Nanobody variants against a YqcC-like domain-containing protein from Vibrionales

Target sequence: MTAATLFVLLQQLEDELRQSGVWQTAAPAEHALQSTQPFALDTLEPHEWLQWIFLPRMQQMIEQQMTLPSGFLLSPYFEEVWKEREEFAAVMLVLNRIDKVCQ

Starting nanobody, numbered sequentially along the chain: EVQLLESGGGEVQPGGSLRLSCAASGFTFGYYDMSWYRQAPGKQREWVSHIDLVGFPKYAESVKGRFTISRDNAKNTLYLQMSSLRAEDTAVYYCARSGKGSRKRSLVWGQGTLVTVKP

The predicted pose of the binder on its target:
């Protein structure tokens, strides 16, 4: 996998979150960002975890030329929480591509 | 079927270092957050560190700056690099797998590995 490919997919993820109408301009409270629960499910909505935890962390890793994570799976969680939310179908496609590229 | 096997414990002098490993099997490792806990003699088990599926770490205040959690999803292995060890770090260290999805359930535990810091 390459940093350039992941960078493009992260940009597409932001674009699709914006087009789904869930992109926020104000950050959640700091305690919400410090959750130790999977996907911060006790304090954040699924789209908030993507916008405020996942995207900034991955972009920082690319920007700082850090070793990128691999072998993780995002899709099972988001498929479950969004299984009846067709408005996130485009976001799900990007998440699937991220899982594949980051195998 | 689901197994977590810790290793790397042992005796070390104060100020020394150890690297703990946890080999995981029987589940899709990359789907889960992972954690380290420890239990000193006569004490309750306490949380030490947590790492999410993409490698973002969190630490208990007592170990920040001295311990580093990491994971290698290709090898199904969780690590804890311990540095600047102190007598109070003496404990059995346990690897733990988090619950799935929207439920905070069914932590899976390893058998533990003993770390002893002796003067």
């Amino acid at each position: 996998m390459t940093a350039a490919t992941l960078f493009v997919l992260l940009q597409q993820l932001e674009d699709e979150l914006r087009q789904s109408g869930v992109w926020q301009t104000a950050a959640p409270a700091e305690h919400a960002l410090q959750s130790t629960q999977p996907f911060a499910l006790d304090t954040l909505e699924p789209h908030e975890w993507l916008q405020w935890i996942f995207l900034p962390r991955m972009q920082q890793m690319i920007e700082q030329q850090m070793t990128l994570p691999s072998g993780f799976l995002l899709s099972p969680y988001f498929e479950e929480v969004w299984k009846e939310r067709e408005e996130f179908a485009a976001v799900m496609l990007v998440l699937n591509r991220i899982d594949k590229v980051c195998q | 079927e689901v197994q977590l096997l810790e290793s790397g414990g042992g005796e070390v002098q104060p100020g020394g270092s150890l690297r703990l490993s946890c080999a995981a099997s029987g589940f899709t490792f990359g789907y889960y957050d992972m954690s380290w806990y420890r239990q000193a003699p006569g004490k309750q088990r306490e949380w030490v560190s947590h790492i999410d599926l993409v490698g973002f770490p969190k630490y208990a205040e007592s170990v920040k700056g001295r311990f580093t959690i990491s994971r290698d999803n290709a090898k199904n292995t969780l690590y804890l690099q311990m540095s600047s060890l102190r007598a109070e770090d003496t404990a059995v260290y346990y690897c733990a797998r988090s619950g799935k999805g929207s439920r905070k359930r069914s932590l899976v535990w390893g058998q533990g590995t003993l770390v002893t810091v002796k003067p």

All structures and changes in binding described here come from computation, not from measurement.

Round 1. Following P57->Q in the binder's CDR2, the target is predicted to be bound far more weakly than by the starting design. P57 has no stable contact with the target, and the variant cannot be placed reliably, so contacts do not explain the loss. Proline restricts the backbone and may help position its neighbours F56 and K58, which do touch the target.

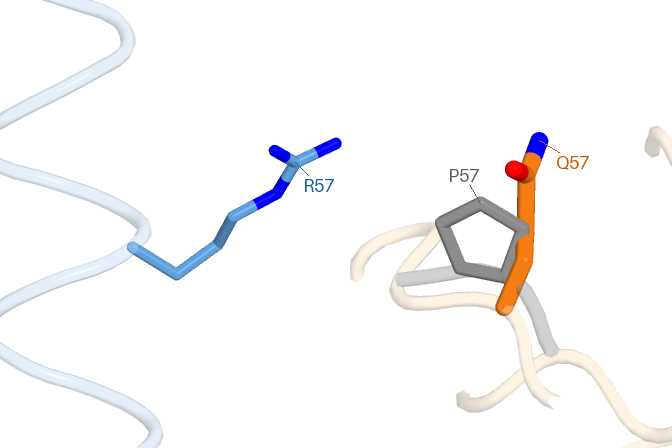
P57->Q near target R57, with the old side chain in gray, the new one in orange and the target in blue. Here and below, any dashes link polar atoms that lie close in one sampled model; the discussion ignores those that don't recur across predictions.

Round 2. For Y31->I with L53->Y, predicted binding moves sharply downward. In the current lead, Y31 in CDR1 rests on target P76, and L53 in CDR2 lies against target F39 and F72. The variant has no dependable placement. A larger, more polar tyrosine may fit poorly against the two phenylalanines, but either mutation could be responsible.

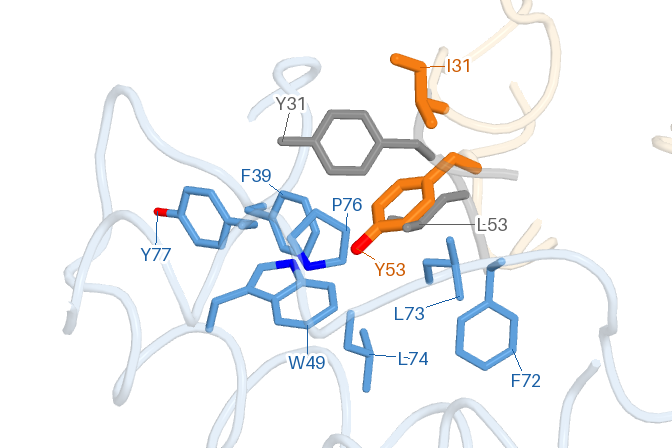
L53->Y and Y31->I, with target residues including F39, F72 and P76.

Round 3. If K58->E and K104->P are engineered into the binder, the target is expected to find it a much looser partner. K58 lies against target Q34 and hydrogen-bonds to the backbone of target S35, while K104 in CDR3 only grazes target Q37. The new contacts are uncertain. Glutamate cannot donate lysine's hydrogen bond, and proline may distort CDR3, so both are plausible causes.

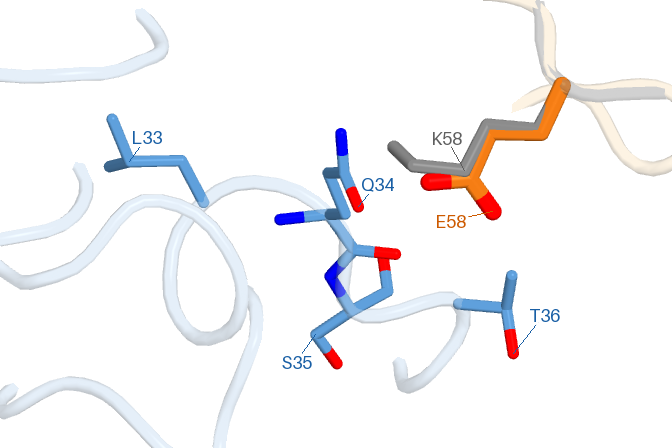
K58->E laid onto the earlier design's pose, beside target Q34, S35 and T36.

Round 4. The binder carrying G99->D and K100->F is predicted to underperform the current lead by a wide margin. In the lead's CDR3, G99 brushes target P38 and K100 has no consistent partner. The variant's position is unresolved, and these sparse contacts explain little. Perhaps the loop needs glycine's small size or flexibility.

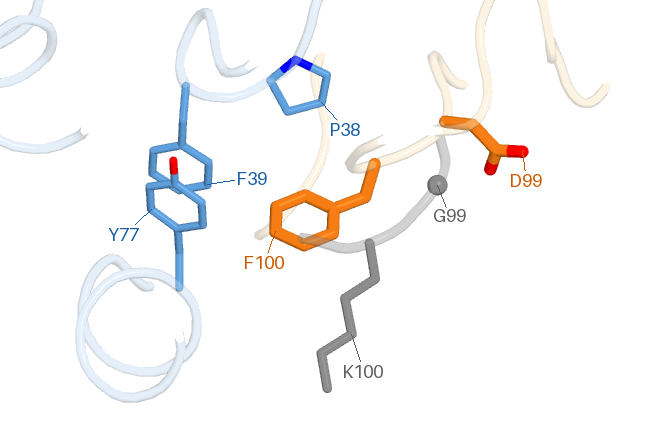
K100->F and G99->D, with target P38, F39 and Y77.

Round 5. After D33->V and G101->I, the binder shows a loss in predicted affinity relative to the current lead. D33 in CDR1 sits against target P38, and G101 in CDR3 lightly touches target L41 and Y77. No reliable complex emerges for the variant. Both new side chains branch close to the backbone, which might strain either loop.

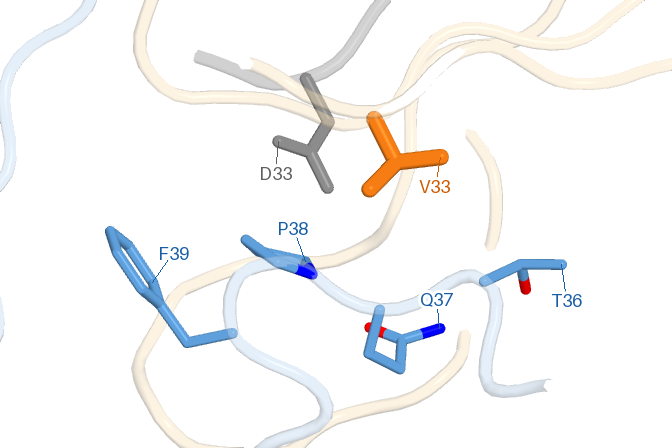
D33->V, with target T36, Q37, P38 and F39.

Round 6. Following S98->G and G99->I in CDR3, the target is predicted to be bound far worse than by the current lead. S98 rests against target P38, which G99 just reaches, and the variant cannot be positioned with confidence. Removing the serine side chain may cost packing, while isoleucine may crowd the loop.

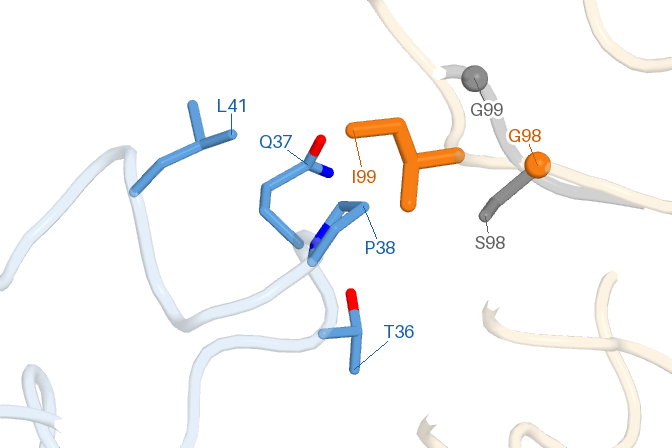
G99->I and S98->G laid onto the earlier design's pose, near target T36, Q37, P38 and L41.

Round 7. With D33->H and F56->Y, the direction of computed binding is steeply downward. In the current lead, D33 meets target P38 and F56 in CDR2 lies along target R57. The variant gives no trustworthy contacts to compare. Histidine may be too bulky beside the proline, or tyrosine's hydroxyl may be poorly accommodated.

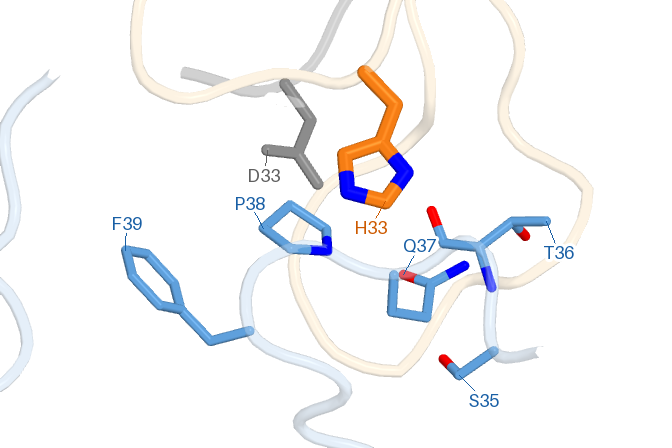
D33->H, with the target loop from S35 to F39.

Round 8. If Y31->E and R103->V are introduced, the target is predicted to find the binder a far tighter partner, and this variant becomes the current lead. Y31 lay against target P76, whereas E31 contacts both P76 and L73. In CDR3, R103 grazed target L41, while V103 has no lasting contact. Glutamate's methylene groups may fit these nonpolar residues while its charge stays in water, although this round does not separate the two mutations.

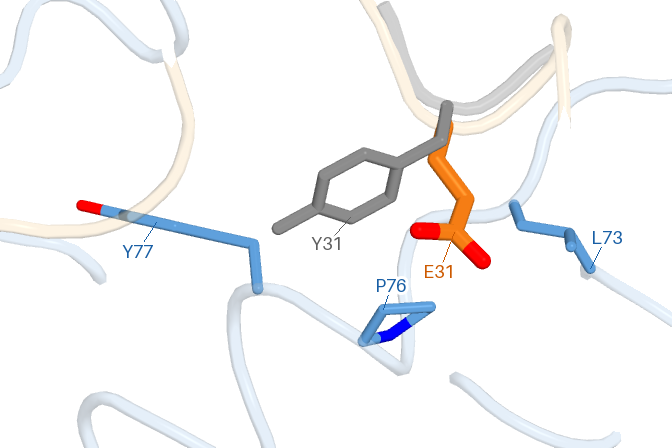
Y31->E, with target L73, P76 and Y77.

Round 9. The binder carrying S98->M outperforms the current lead in modelled binding, and the mutation is carried forward. Serine and methionine at this CDR3 position both contact target P38. With the partner unchanged, the likely explanation is that a longer, nonpolar side chain covers the proline ring better than a small, polar one.

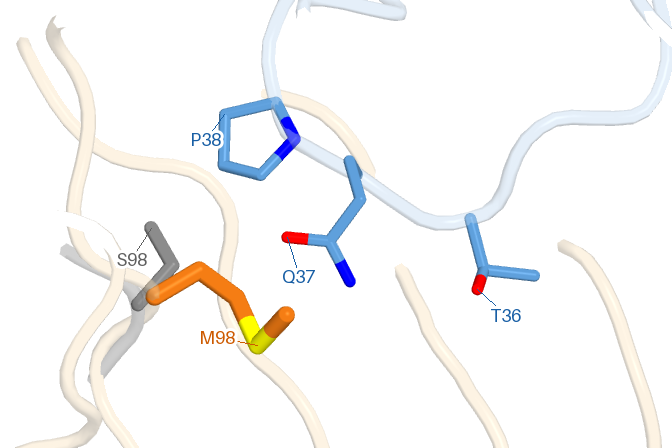
S98->M, with target T36, Q37 and P38.

Round 10. After H50->W and V103->R, the binder shows a gain in predicted affinity and becomes the current lead. H50 in CDR2 hydrogen-bonded to target T36 in the starting design but only skims it in the round 9 variant. W50 lies against T36 and hydrogen-bonds to its backbone, as an indole ring is well suited to do. Binder K58 also gains a hydrogen bond to target Q34 and contact with T36, while binder V54 loses target F54. Neither valine nor the restored arginine at 103 holds a contact, so tryptophan is the likelier contributor, though it is not tested alone.

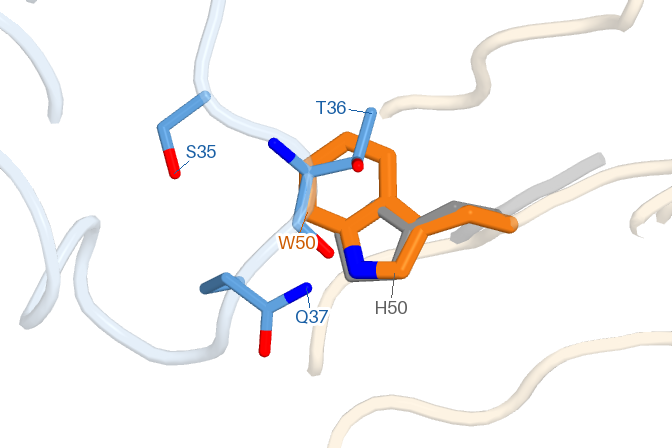
H50->W, with target S35, T36 and Q37.

Round 11. Following G30->I and K100->V, the target is expected to be bound much less well than by the current lead. K100 now lies across target P38, F39 and Y77, whereas the shorter valine reaches only P38, and binder R105 loses target L41. In CDR1, I30 keeps glycine's backbone hydrogen bond with target L73 and adds packing against G71, F72 and L73. The lost reach of lysine, or strain from replacing glycine, may outweigh those additions.

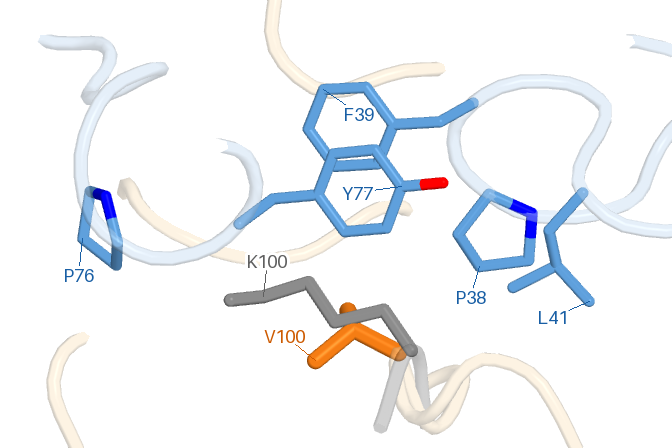
K100->V, with target residues including P38, F39 and Y77.

Round 12. For G99->P with R105->N, both in CDR3, predicted binding turns strongly downward. Proline, like glycine, only brushes target P38. N105 gives up the contact R105 made with target L41, and binder K100 loses target Y77, although binder V54 regains target F54. One reading is that the rigid proline reshapes the loop and displaces its neighbour.

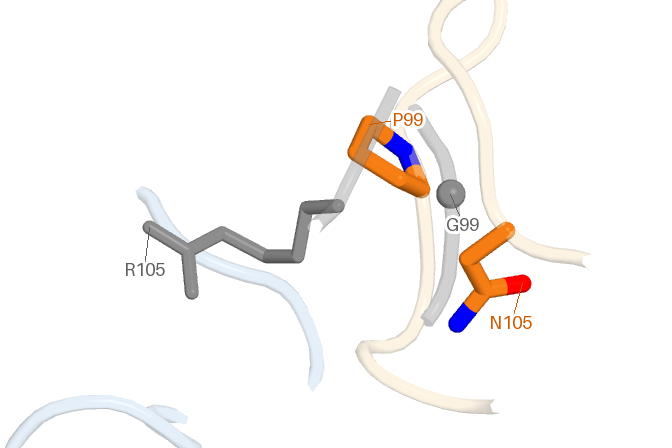
R105->N and G99->P, with the old binder laid onto the new pose and no target residue near enough to draw.

Round 13. If G30->D is built into CDR1, the target is predicted to find the binder a far looser partner. G30 forms a backbone-to-backbone hydrogen bond with target L73, and the variant has no reliable binding geometry. Such a close approach may leave little room for a charged group, or may need a backbone shape that favors glycine.

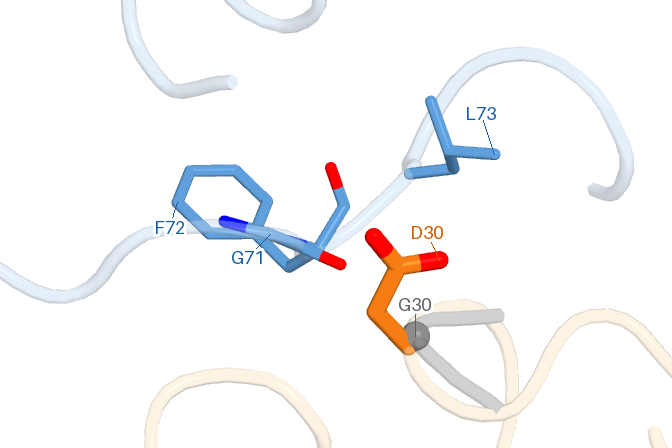
G30->D laid onto the earlier design's pose, beside target G71, F72 and L73.

Round 14. The binder carrying S102->A roughly matches the current lead in predicted binding, and the mutation is not kept. Neither side chain at this CDR3 position engages the target consistently, so the hydroxyl appears dispensable. Binder V54 regains target F54 without evident benefit.

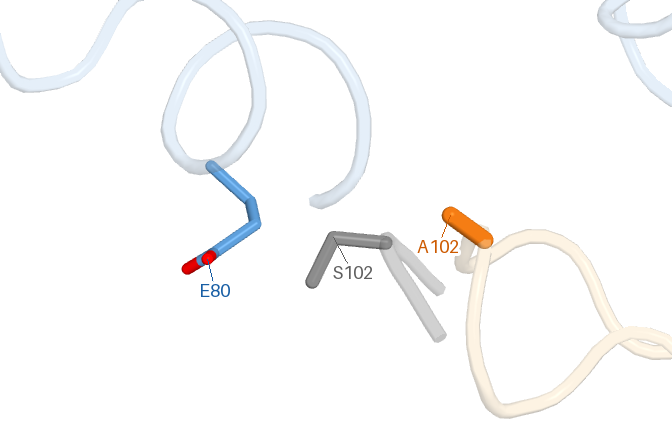
S102->A, with target E80.

Round 15. After W50->N, the binder shows approximate parity in computed affinity with the current lead, which keeps W50. Asparagine preserves the hydrogen bond to the backbone of target T36 but lacks the ring's packing. Binder K58 trades contacts with target Q34 for a hydrogen bond to the S35 backbone, and binder F56 loses target M61. This suggests that hydrogen bonding matters more than bulk at position 50.

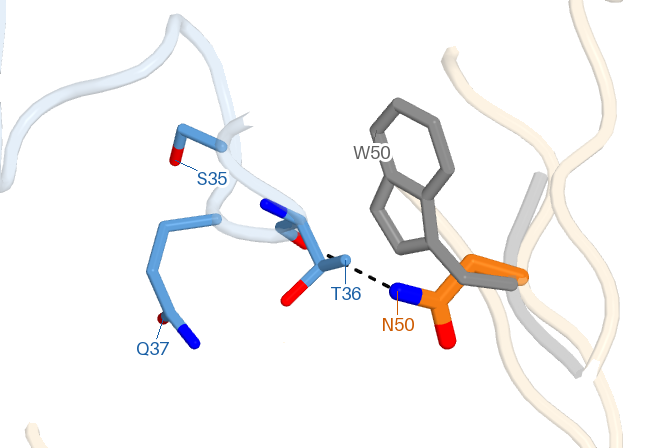
W50->N, with target S35, T36 and Q37.

Round 16. Following R105->A, the target is predicted to be bound about as well as by the current lead, which stays unchanged. R105 leans on target L41, whereas A105 contacts target P38 and hydrogen-bonds through its backbone to target Q37. These new contacts may offset the loss. Arginine thus seems replaceable, which points tentatively to proline as the larger problem in round 12.

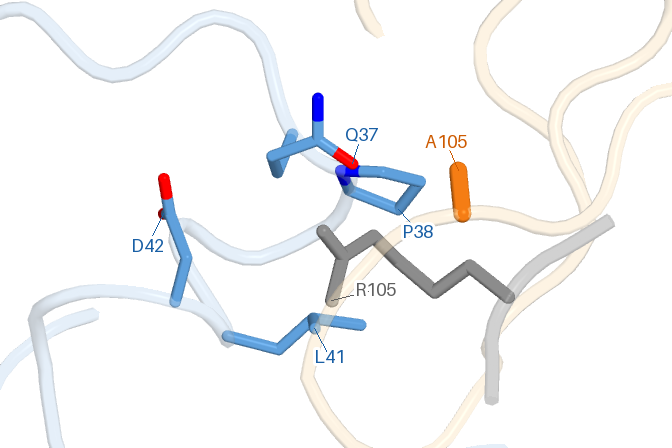
R105->A, with target Q37, P38, L41 and D42.

The best design overall is the round 10 variant, which carries Y31->E, H50->W and S98->M and is predicted to bind far better than the starting design.

Its sequence: EVQLLESGGGEVQPGGSLRLSCAASGFTFGEYDMSWYRQAPGKQREWVSWIDLVGFPKYAESVKGRFTISRDNAKNTLYLQMSSLRAEDTAVYYCARMGKGSRKRSLVWGQGTLVTVKP

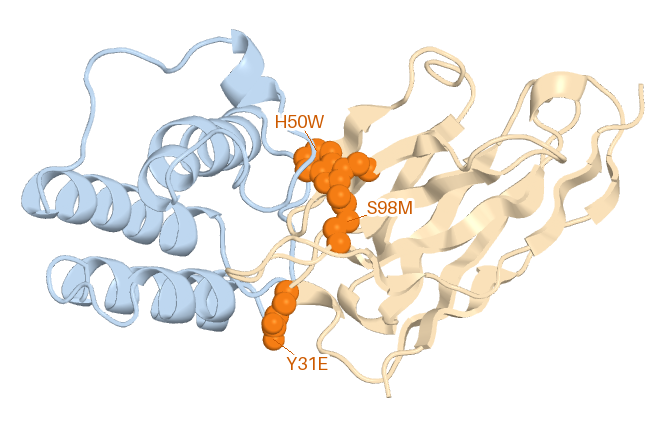
The whole final complex, with the target in pale blue, the binder in pale orange and the side chains that differ from the start as orange spheres.

The predictions favor a binder that engages two stretches of this target. Along target Q34 to L41, they favor nonpolar packing around P38, supplied by binder M98 and the long carbon chain of K100, with the small D33 alongside. Binder position 50 suits a hydrogen-bond donor to the backbone of target T36, either tryptophan or asparagine, supported by framework W47 and by K58.

Along target P69 to Y77, they favor glycine at binder position 30 for the backbone pairing with target L73, and probably glutamate at 31 against target L73 and P76. The aliphatic binder residues L53 and V54 cover target F72, and framework N73 hydrogen-bonds to the backbone of target S70. Nearby, target R57 forms a salt bridge with binder D52 and rests against binder F56.

Binder positions 102 and 105 tolerate alanine. The predictions argue directly against P57->Q and G30->D. They also disfavor every variant that replaces D33, L53, F56, K58, G99 or K100, although those were changed only in pairs. In particular, they favor keeping the binder's loop glycines at 30, 99 and 101 over introducing branched, charged or rigid residues there.